# Fitting a nanobody to a phage repressor domain

A patch of protein surface that mixes hydrocarbon side chains with charges and exposed backbone poses a chemical problem: a binder must cover the greasy parts without stranding polar groups away from water. Here that patch belongs to a bacteriophage CI repressor helix-turn-helix domain-containing protein from Pseudomonas, and the binder is a nanobody. All structures and binding effects below are computed, and only experiments could confirm them.

Target sequence: MNSQLLTPVLARLKLLTGSETDVQLARAMKVSPQTLSSWKVRDSIPYSLCVDLASQHGCSLDWLLLGKQDDSLAVQSQNDWESDMLGRLRELSHTDRQSVQLHIEDKQRIRQLERQLQDLAKRSSAAQ

Starting nanobody: EVQLVESGGGLVQAGGSLRLSCAASGSISNIDLVGWYRQAPGKQRVVVASIDNDGNIFYSNSVKGRFTISRDNAKNTVYLQMNSLKPEDTAVYYCWLMLNYEDGYWGQGTQVTVSS

Modelled complex:
């Protein structure tokens, strides 16, 4: 399984926690090794834990999630909307962050289904 | 087997500079992420700087603008240039490397002492 999105995030999480192995990282994040393995299989980023750890260690979510250089580079352009959203997520509880993540996933799924229905409608019209 | 050796620590007056080196040897493959950490007496070891394979850099707020991390892939060596040193920078400094996006390895540490 290719964990293209997760692999660099796990590396930065290991760096933040000072972990040498996946088992040590799971312990530092207070999750089971099986939970961490399931993230790898699904290429799924644990956004709520990332927000918690970034807050604890004083790093930006842009760096932790995306690998973008720290704000110390004065010429780096920032998306104000993205920065505002990340700040708001940091202030939410663990449970509320999970709810936001689920809503995002629902909206993405709905948009995907709408696109599929639109494509089917095009095929039906073309058959005339 | 991987071995990390830090060097360049020592005693320096406040406002001074030091350059730390971390040389990696042994069965070295791709170094994907590098970190420098410090541990002040009685405190937890915390990351102060990192650099990845693409050159993306992180600095903690306490060292931004004063410390510069860099790497020399040909020598498997990582550097931390520390300028404008303050007494609160006094700590044991450790390097940490991640190979093949899997396991991290620690160096033994080098003492940095900044006198007022």

Numbering runs sequentially along each chain and follows no antibody scheme. At the start, binder Leu33, Tyr37, Val47, Ser50 and Trp96 surround Leu15 on a target helix. The binder's third complementarity-determining loop, CDR3, runs along that helix to the loop around target Glu20, while CDR2 reaches target Cys59, Trp63 and the stretch from Gly67 to Asp70. Each design is compared with the baseline, the best sequence so far.

## 1. Positions 56 and 103

For asparagine 56 to aspartate with aspartate 103 to serine, predicted binding is steady. Binder residue 56 still touches target Gly67 but loses its hydrogen bond there, while binder Tyr59 gains a backbone hydrogen bond to target Gln69. Residue 103 gives up target Thr21. Losses and gains may cancel, and the baseline stays.

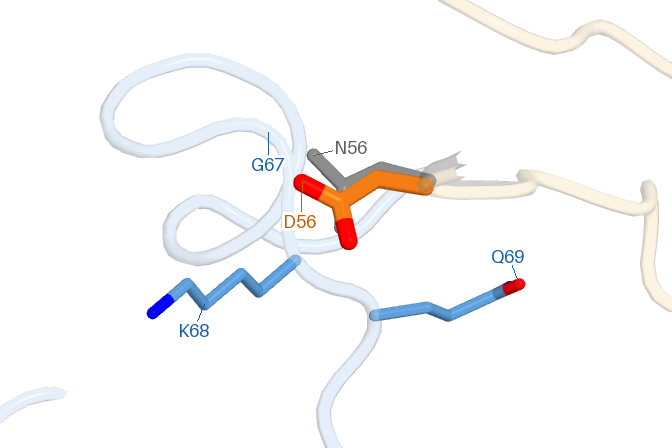
Asparagine 56 to aspartate near target Gly67, Lys68 and Gln69, with the old side chain gray, the new one orange and target residues blue. Here and below, any dashes link polar atoms that lie close in one sampled model; the text follows the consensus of the predictions, so the two can differ.

## 2. Positions 56 and 104

With asparagine 56 to phenylalanine and glycine 104 to tyrosine, predicted engagement likely fades. The original residues hydrogen-bond to the backbone of target Gly67 and Glu20, respectively. Rings might crowd these close approaches, but the variant cannot be placed reliably, so that is conjecture.

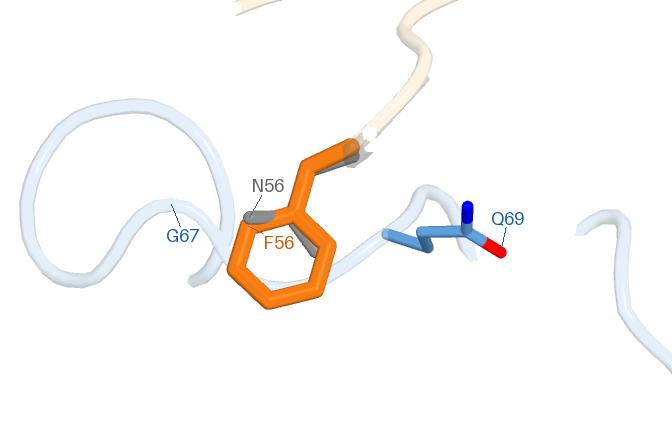
Asparagine 56 to phenylalanine, overlaid on the baseline pose, with target Gly67 and Gln69.

## 3. Positions 50 and 101

The computed effect of serine 50 to tyrosine with tyrosine 101 to histidine is a large reduction in binding. Binder Ser50 normally sits against target Leu15, and Tyr101 covers target Thr7, Pro8 and Ala11. No dependable arrangement emerges; crowding at Leu15 or poorer cover of the helix could be responsible.

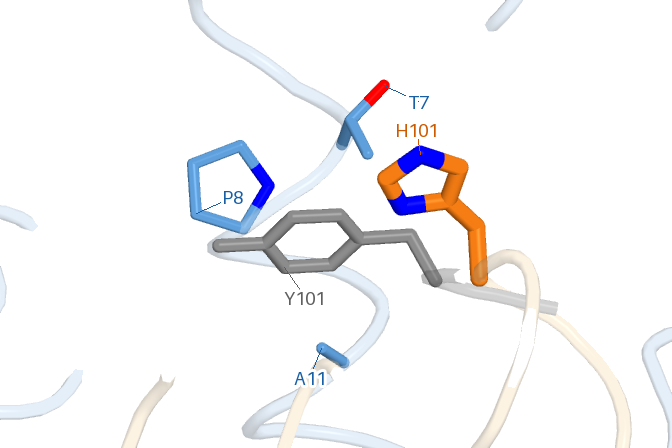
Tyrosine 101 to histidine, overlaid on the baseline pose, with target Thr7, Pro8 and Ala11.

## 4. Positions 55 and 98

Glycine 55 to asparagine with methionine 98 to aspartate is called much worse for predicted binding. Binder Gly55 only grazes target Gln69, whereas Met98 lies against target Ala11 and Lys14. A charge beside alanine's methyl group is plausibly costly, though the pose is uncertain and the mutations cannot be separated.

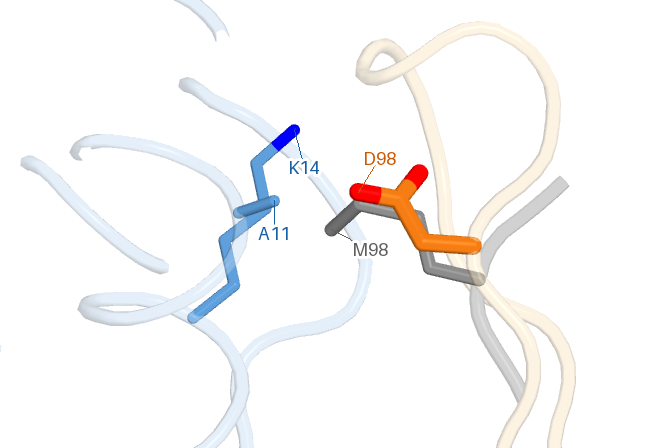
Methionine 98 to aspartate, with target Ala11 and Lys14.

## 5. Position 55

Glycine 55 to serine is expected to leave the binder about as able to bind. Either residue merely brushes target Gln69, so the added hydroxyl seems to have little to do. Glycine stays.

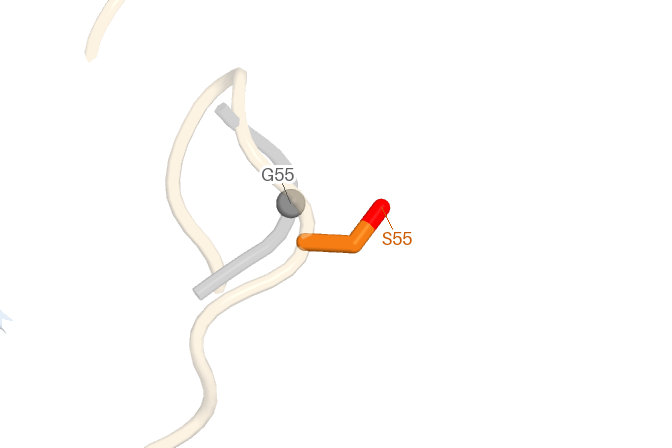
Glycine 55 to serine, with no target residue close enough to draw.

## 6. Position 98

For methionine 98 to leucine, predicted binding is higher. The binder side chain keeps its contact with target Ala11 and lets go of Lys14. Fewer contacts do not explain a gain, but branched, less flexible leucine may fit the small hydrophobic surface more neatly. Leu98 joins the baseline.

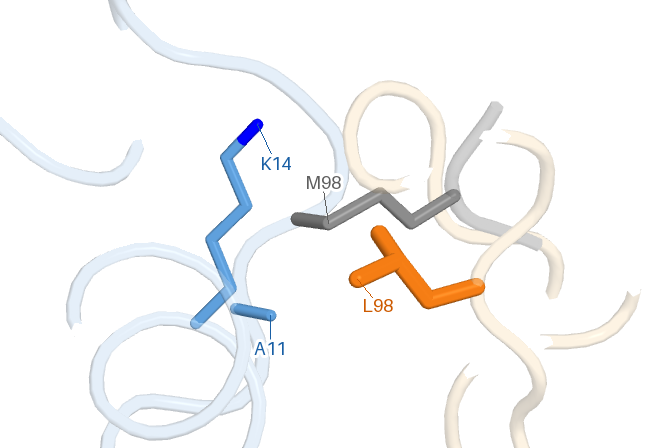
Methionine 98 to leucine, with target Ala11 and Lys14.

## 7. Positions 34 and 58

With valine 34 to methionine and phenylalanine 58 to tyrosine, modelled engagement likely weakens. Binder Tyr58 meets target Cys59 and Trp63 just as phenylalanine does, and residue 34 loses only a faint touch on target Leu15. These contacts leave the decline unexplained.

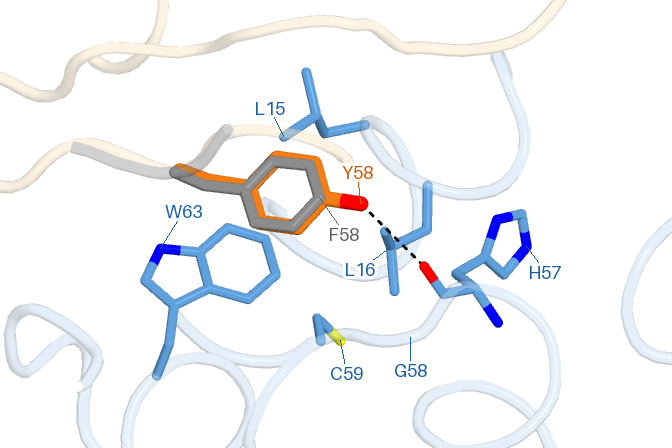
Phenylalanine 58 to tyrosine among target residues including Cys59 and Trp63.

## 8. Positions 98 and 101

The predicted effect of leucine 98 to proline with tyrosine 101 to leucine is a large drop in binding. Both original residues cover target Ala11. Proline restricts the backbone and leucine lacks tyrosine's broad face, so either might unsettle CDR3, but there is no trustworthy pose to inspect.

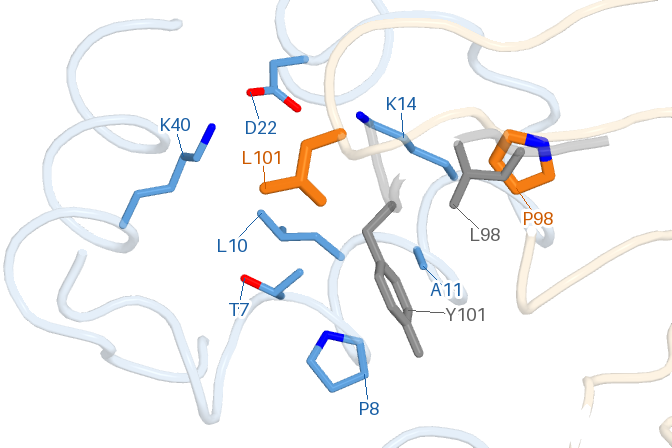
Leucine 98 to proline and tyrosine 101 to leucine, overlaid on the baseline pose, near target Thr7, Pro8, Ala11 and Lys14.

## 9. Position 58

Phenylalanine 58 to asparagine is judged to make no real difference to predicted binding. The binder residue leaves target Cys59 and Trp63 and meets Asp70 instead. The aromatic contact therefore looks replaceable, although the baseline keeps phenylalanine.

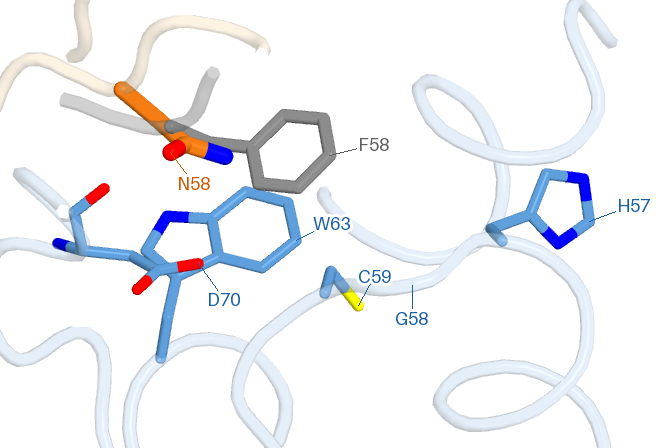
Phenylalanine 58 to asparagine, with target Cys59, Trp63 and Asp70.

## 10. Positions 55 and 98

Glycine 55 to alanine with leucine 98 to phenylalanine is expected to leave the binder far less able to bind. Residue 55 makes no lasting contact either way. Phe98 reaches target Ala11 and Lys14, but the binder shifts: Leu33 loses target Arg12, Ser50 loses target Leu15, and Glu102 loses its backbone hydrogen bond to target Lys14. The ring may be too bulky, though it is not tested alone.

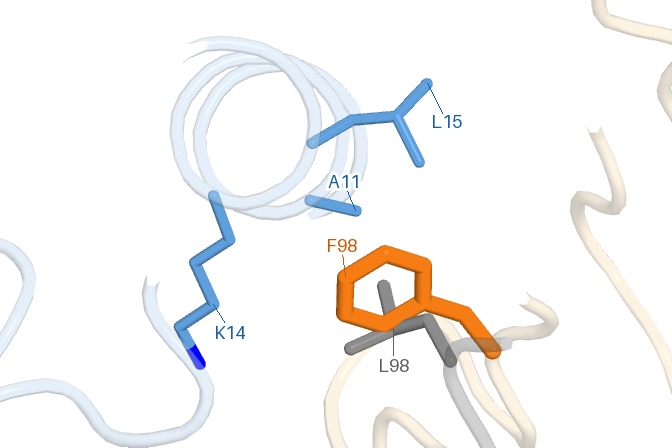
Leucine 98 to phenylalanine, with target Ala11, Lys14 and Leu15.

## 11. Positions 33 and 58

For leucine 33 to methionine with phenylalanine 58 to leucine, computed binding is lower. Binder Met33 adds target Leu15 to its contacts with Ala11 and Arg12, while Leu58 keeps target Trp63 but loses Cys59. Design 9 gives up Cys59 harmlessly, so that loss is an unconvincing explanation.

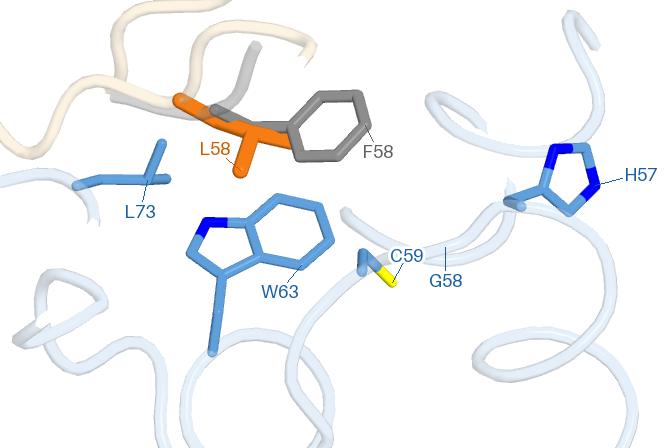
Phenylalanine 58 to leucine, with target Cys59, Trp63 and Leu73.

## 12. Positions 35 and 52

With glycine 35 to glutamate and aspartate 52 to serine, predicted engagement likely falls sharply. The original residues lightly touch target Leu15 and Gly67, respectively. The variant finds no convincing placement, perhaps because glutamate brings bulk and charge to the hydrophobic cluster around Leu15.

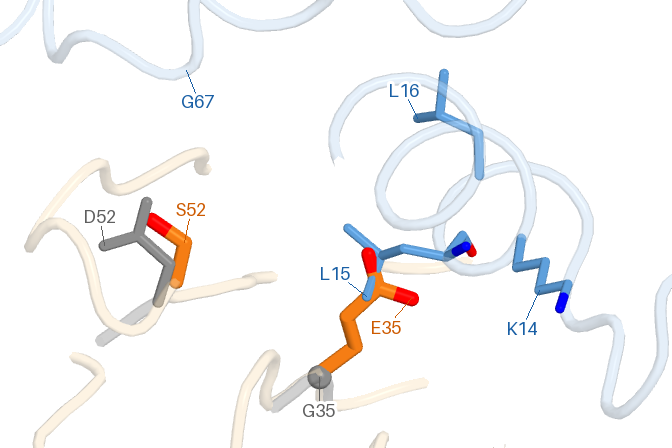
Glycine 35 to glutamate and aspartate 52 to serine, overlaid on the baseline pose, near target Leu15 and Gly67.

## 13. Position 104

The modelled effect of glycine 104 to tyrosine, on its own, is a reduction in binding. Tyrosine hydrogen-bonds to target Lys14 and rests against Glu20, but the backbone pairing with Glu20 disappears. The binder shifts toward target Leu16, with Leu33 and Leu98 both leaving target Ala11. The ring's new contacts apparently cost more than they return.

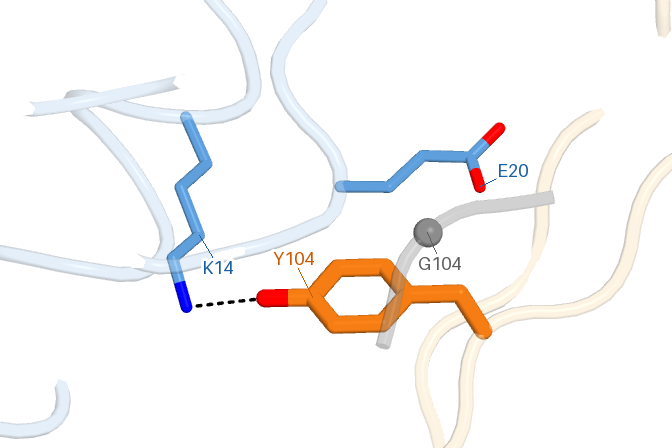
Glycine 104 to tyrosine, with target Lys14 and Glu20.

## 14. Positions 59 and 103

Tyrosine 59 to asparagine with aspartate 103 to asparagine is called better for predicted binding. Binder residue 59, previously without a stable contact, hydrogen-bonds through its backbone to target Gln69. Asn103 skims target Glu20 and Thr21, and removing a negative charge near that glutamate may ease repulsion. Neither mutation can be credited alone, and both enter the baseline.

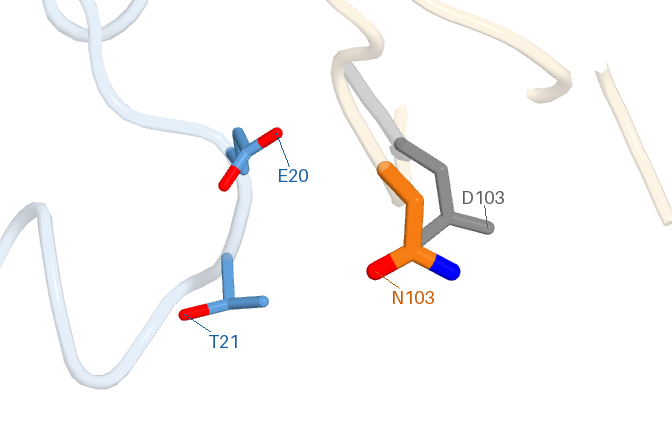
Aspartate 103 to asparagine, with target Glu20 and Thr21.

## 15. Positions 35 and 59

Glycine 35 to aspartate with asparagine 59 to arginine is expected to leave the binder much less able to bind. No reliable pose shows whether the bond to target Gln69 survives. As in design 12, an acid lands near target Leu15, which makes binder position 35 a suspect without isolating it.

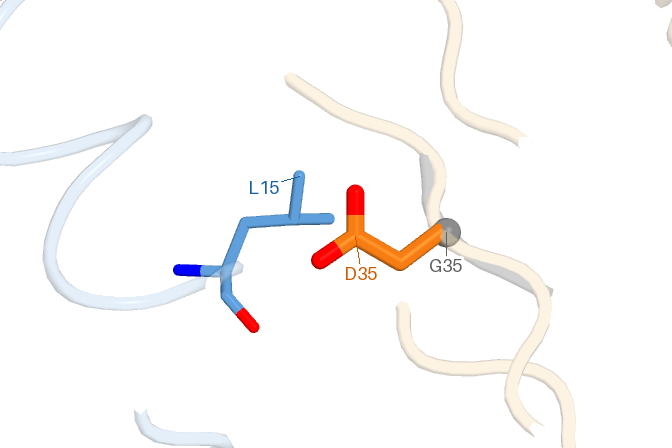
Glycine 35 to aspartate, overlaid on the baseline pose, with target Leu15.

## 16. Position 56

For asparagine 56 to tryptophan, predicted binding is lower. In this baseline, binder Asn56 only brushes target Gly67 and Lys68, whereas tryptophan leans on Lys68. Alongside designs 1 and 2, this suggests that the spot suits small polar side chains better than rings.

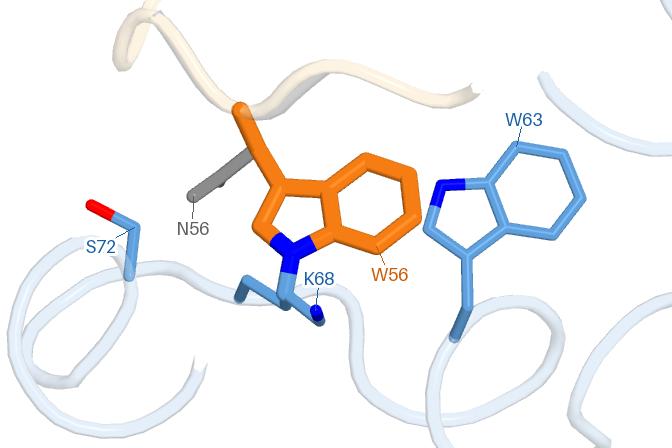
Asparagine 56 to tryptophan, with the old binder overlaid on the new pose, near target Trp63, Lys68 and Ser72.

## 17. Position 104

With glycine 104 to alanine, predicted engagement likely intensifies. Binder Ala104 preserves the backbone hydrogen bond with target Glu20 and adds close contact with the same residue. A methyl group seems to fill the available room without the displacement that tyrosine causes. Ala104 is kept.

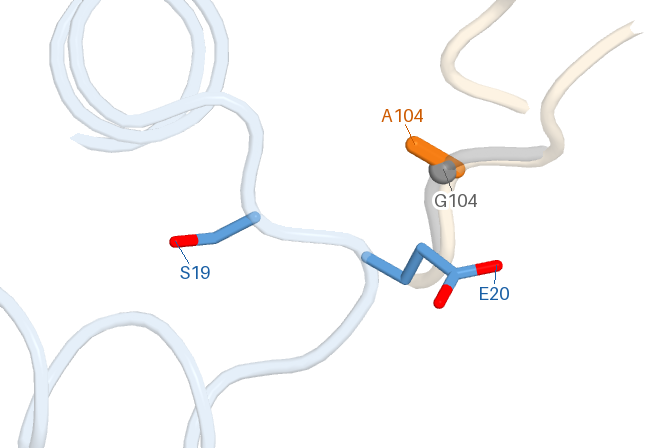
Glycine 104 to alanine, with target Ser19 and Glu20.

## What this target asks of a binder

Design 17 is the best overall, carrying Asn59, Leu98, Asn103 and Ala104. Its predicted binding is far better than the start's, and its interface is modelled with confidence.

Final nanobody: EVQLVESGGGLVQAGGSLRLSCAASGSISNIDLVGWYRQAPGKQRVVVASIDNDGNIFNSNSVKGRFTISRDNAKNTVYLQMNSLKPEDTAVYYCWLLLNYENAYWGQGTQVTVSS

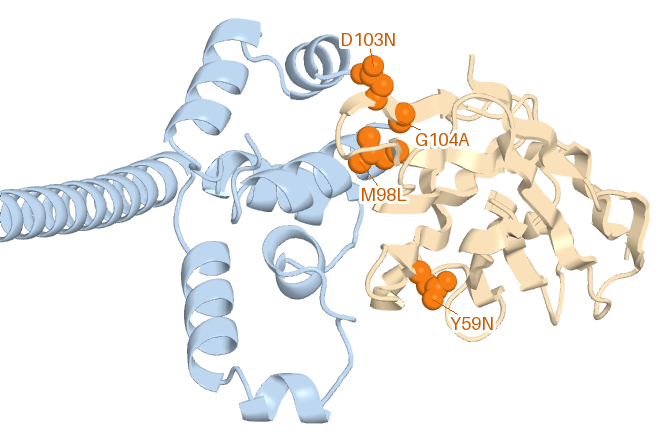
The final complex, with the target pale blue, the binder pale orange and side chains that differ from the start as orange spheres.

The predictions favor a largely hydrophobic cradle for target Leu15, formed by binder Leu33, Tyr37, Val47, Ser50 and Trp96. Over target Ala11 they favor a medium aliphatic side chain, leucine, at binder position 98, with Tyr101 alongside. Polar recognition runs through the target's backbone: binder Tyr37 bonds to Leu15, Trp96 to Ser19, Asn56 to Gly67 and Ala104 to Glu20. Position 104 does best with a small side chain that preserves this pairing.

Binder positions 55 and 58 tolerate serine and asparagine, respectively. The asparagines at 59 and 103 are supported only as a pair, and neither makes a firm contact in the final model.

The predictions argue most directly against large rings at binder positions 56 and 104. Paired mutations also warn, less certainly, against acids at 35, bulk at 50, replacing Tyr101, and charge, proline or a ring at 98. Overall, they favor modest side chains that keep the binder seated on the target helix and its backbone hydrogen bonds intact.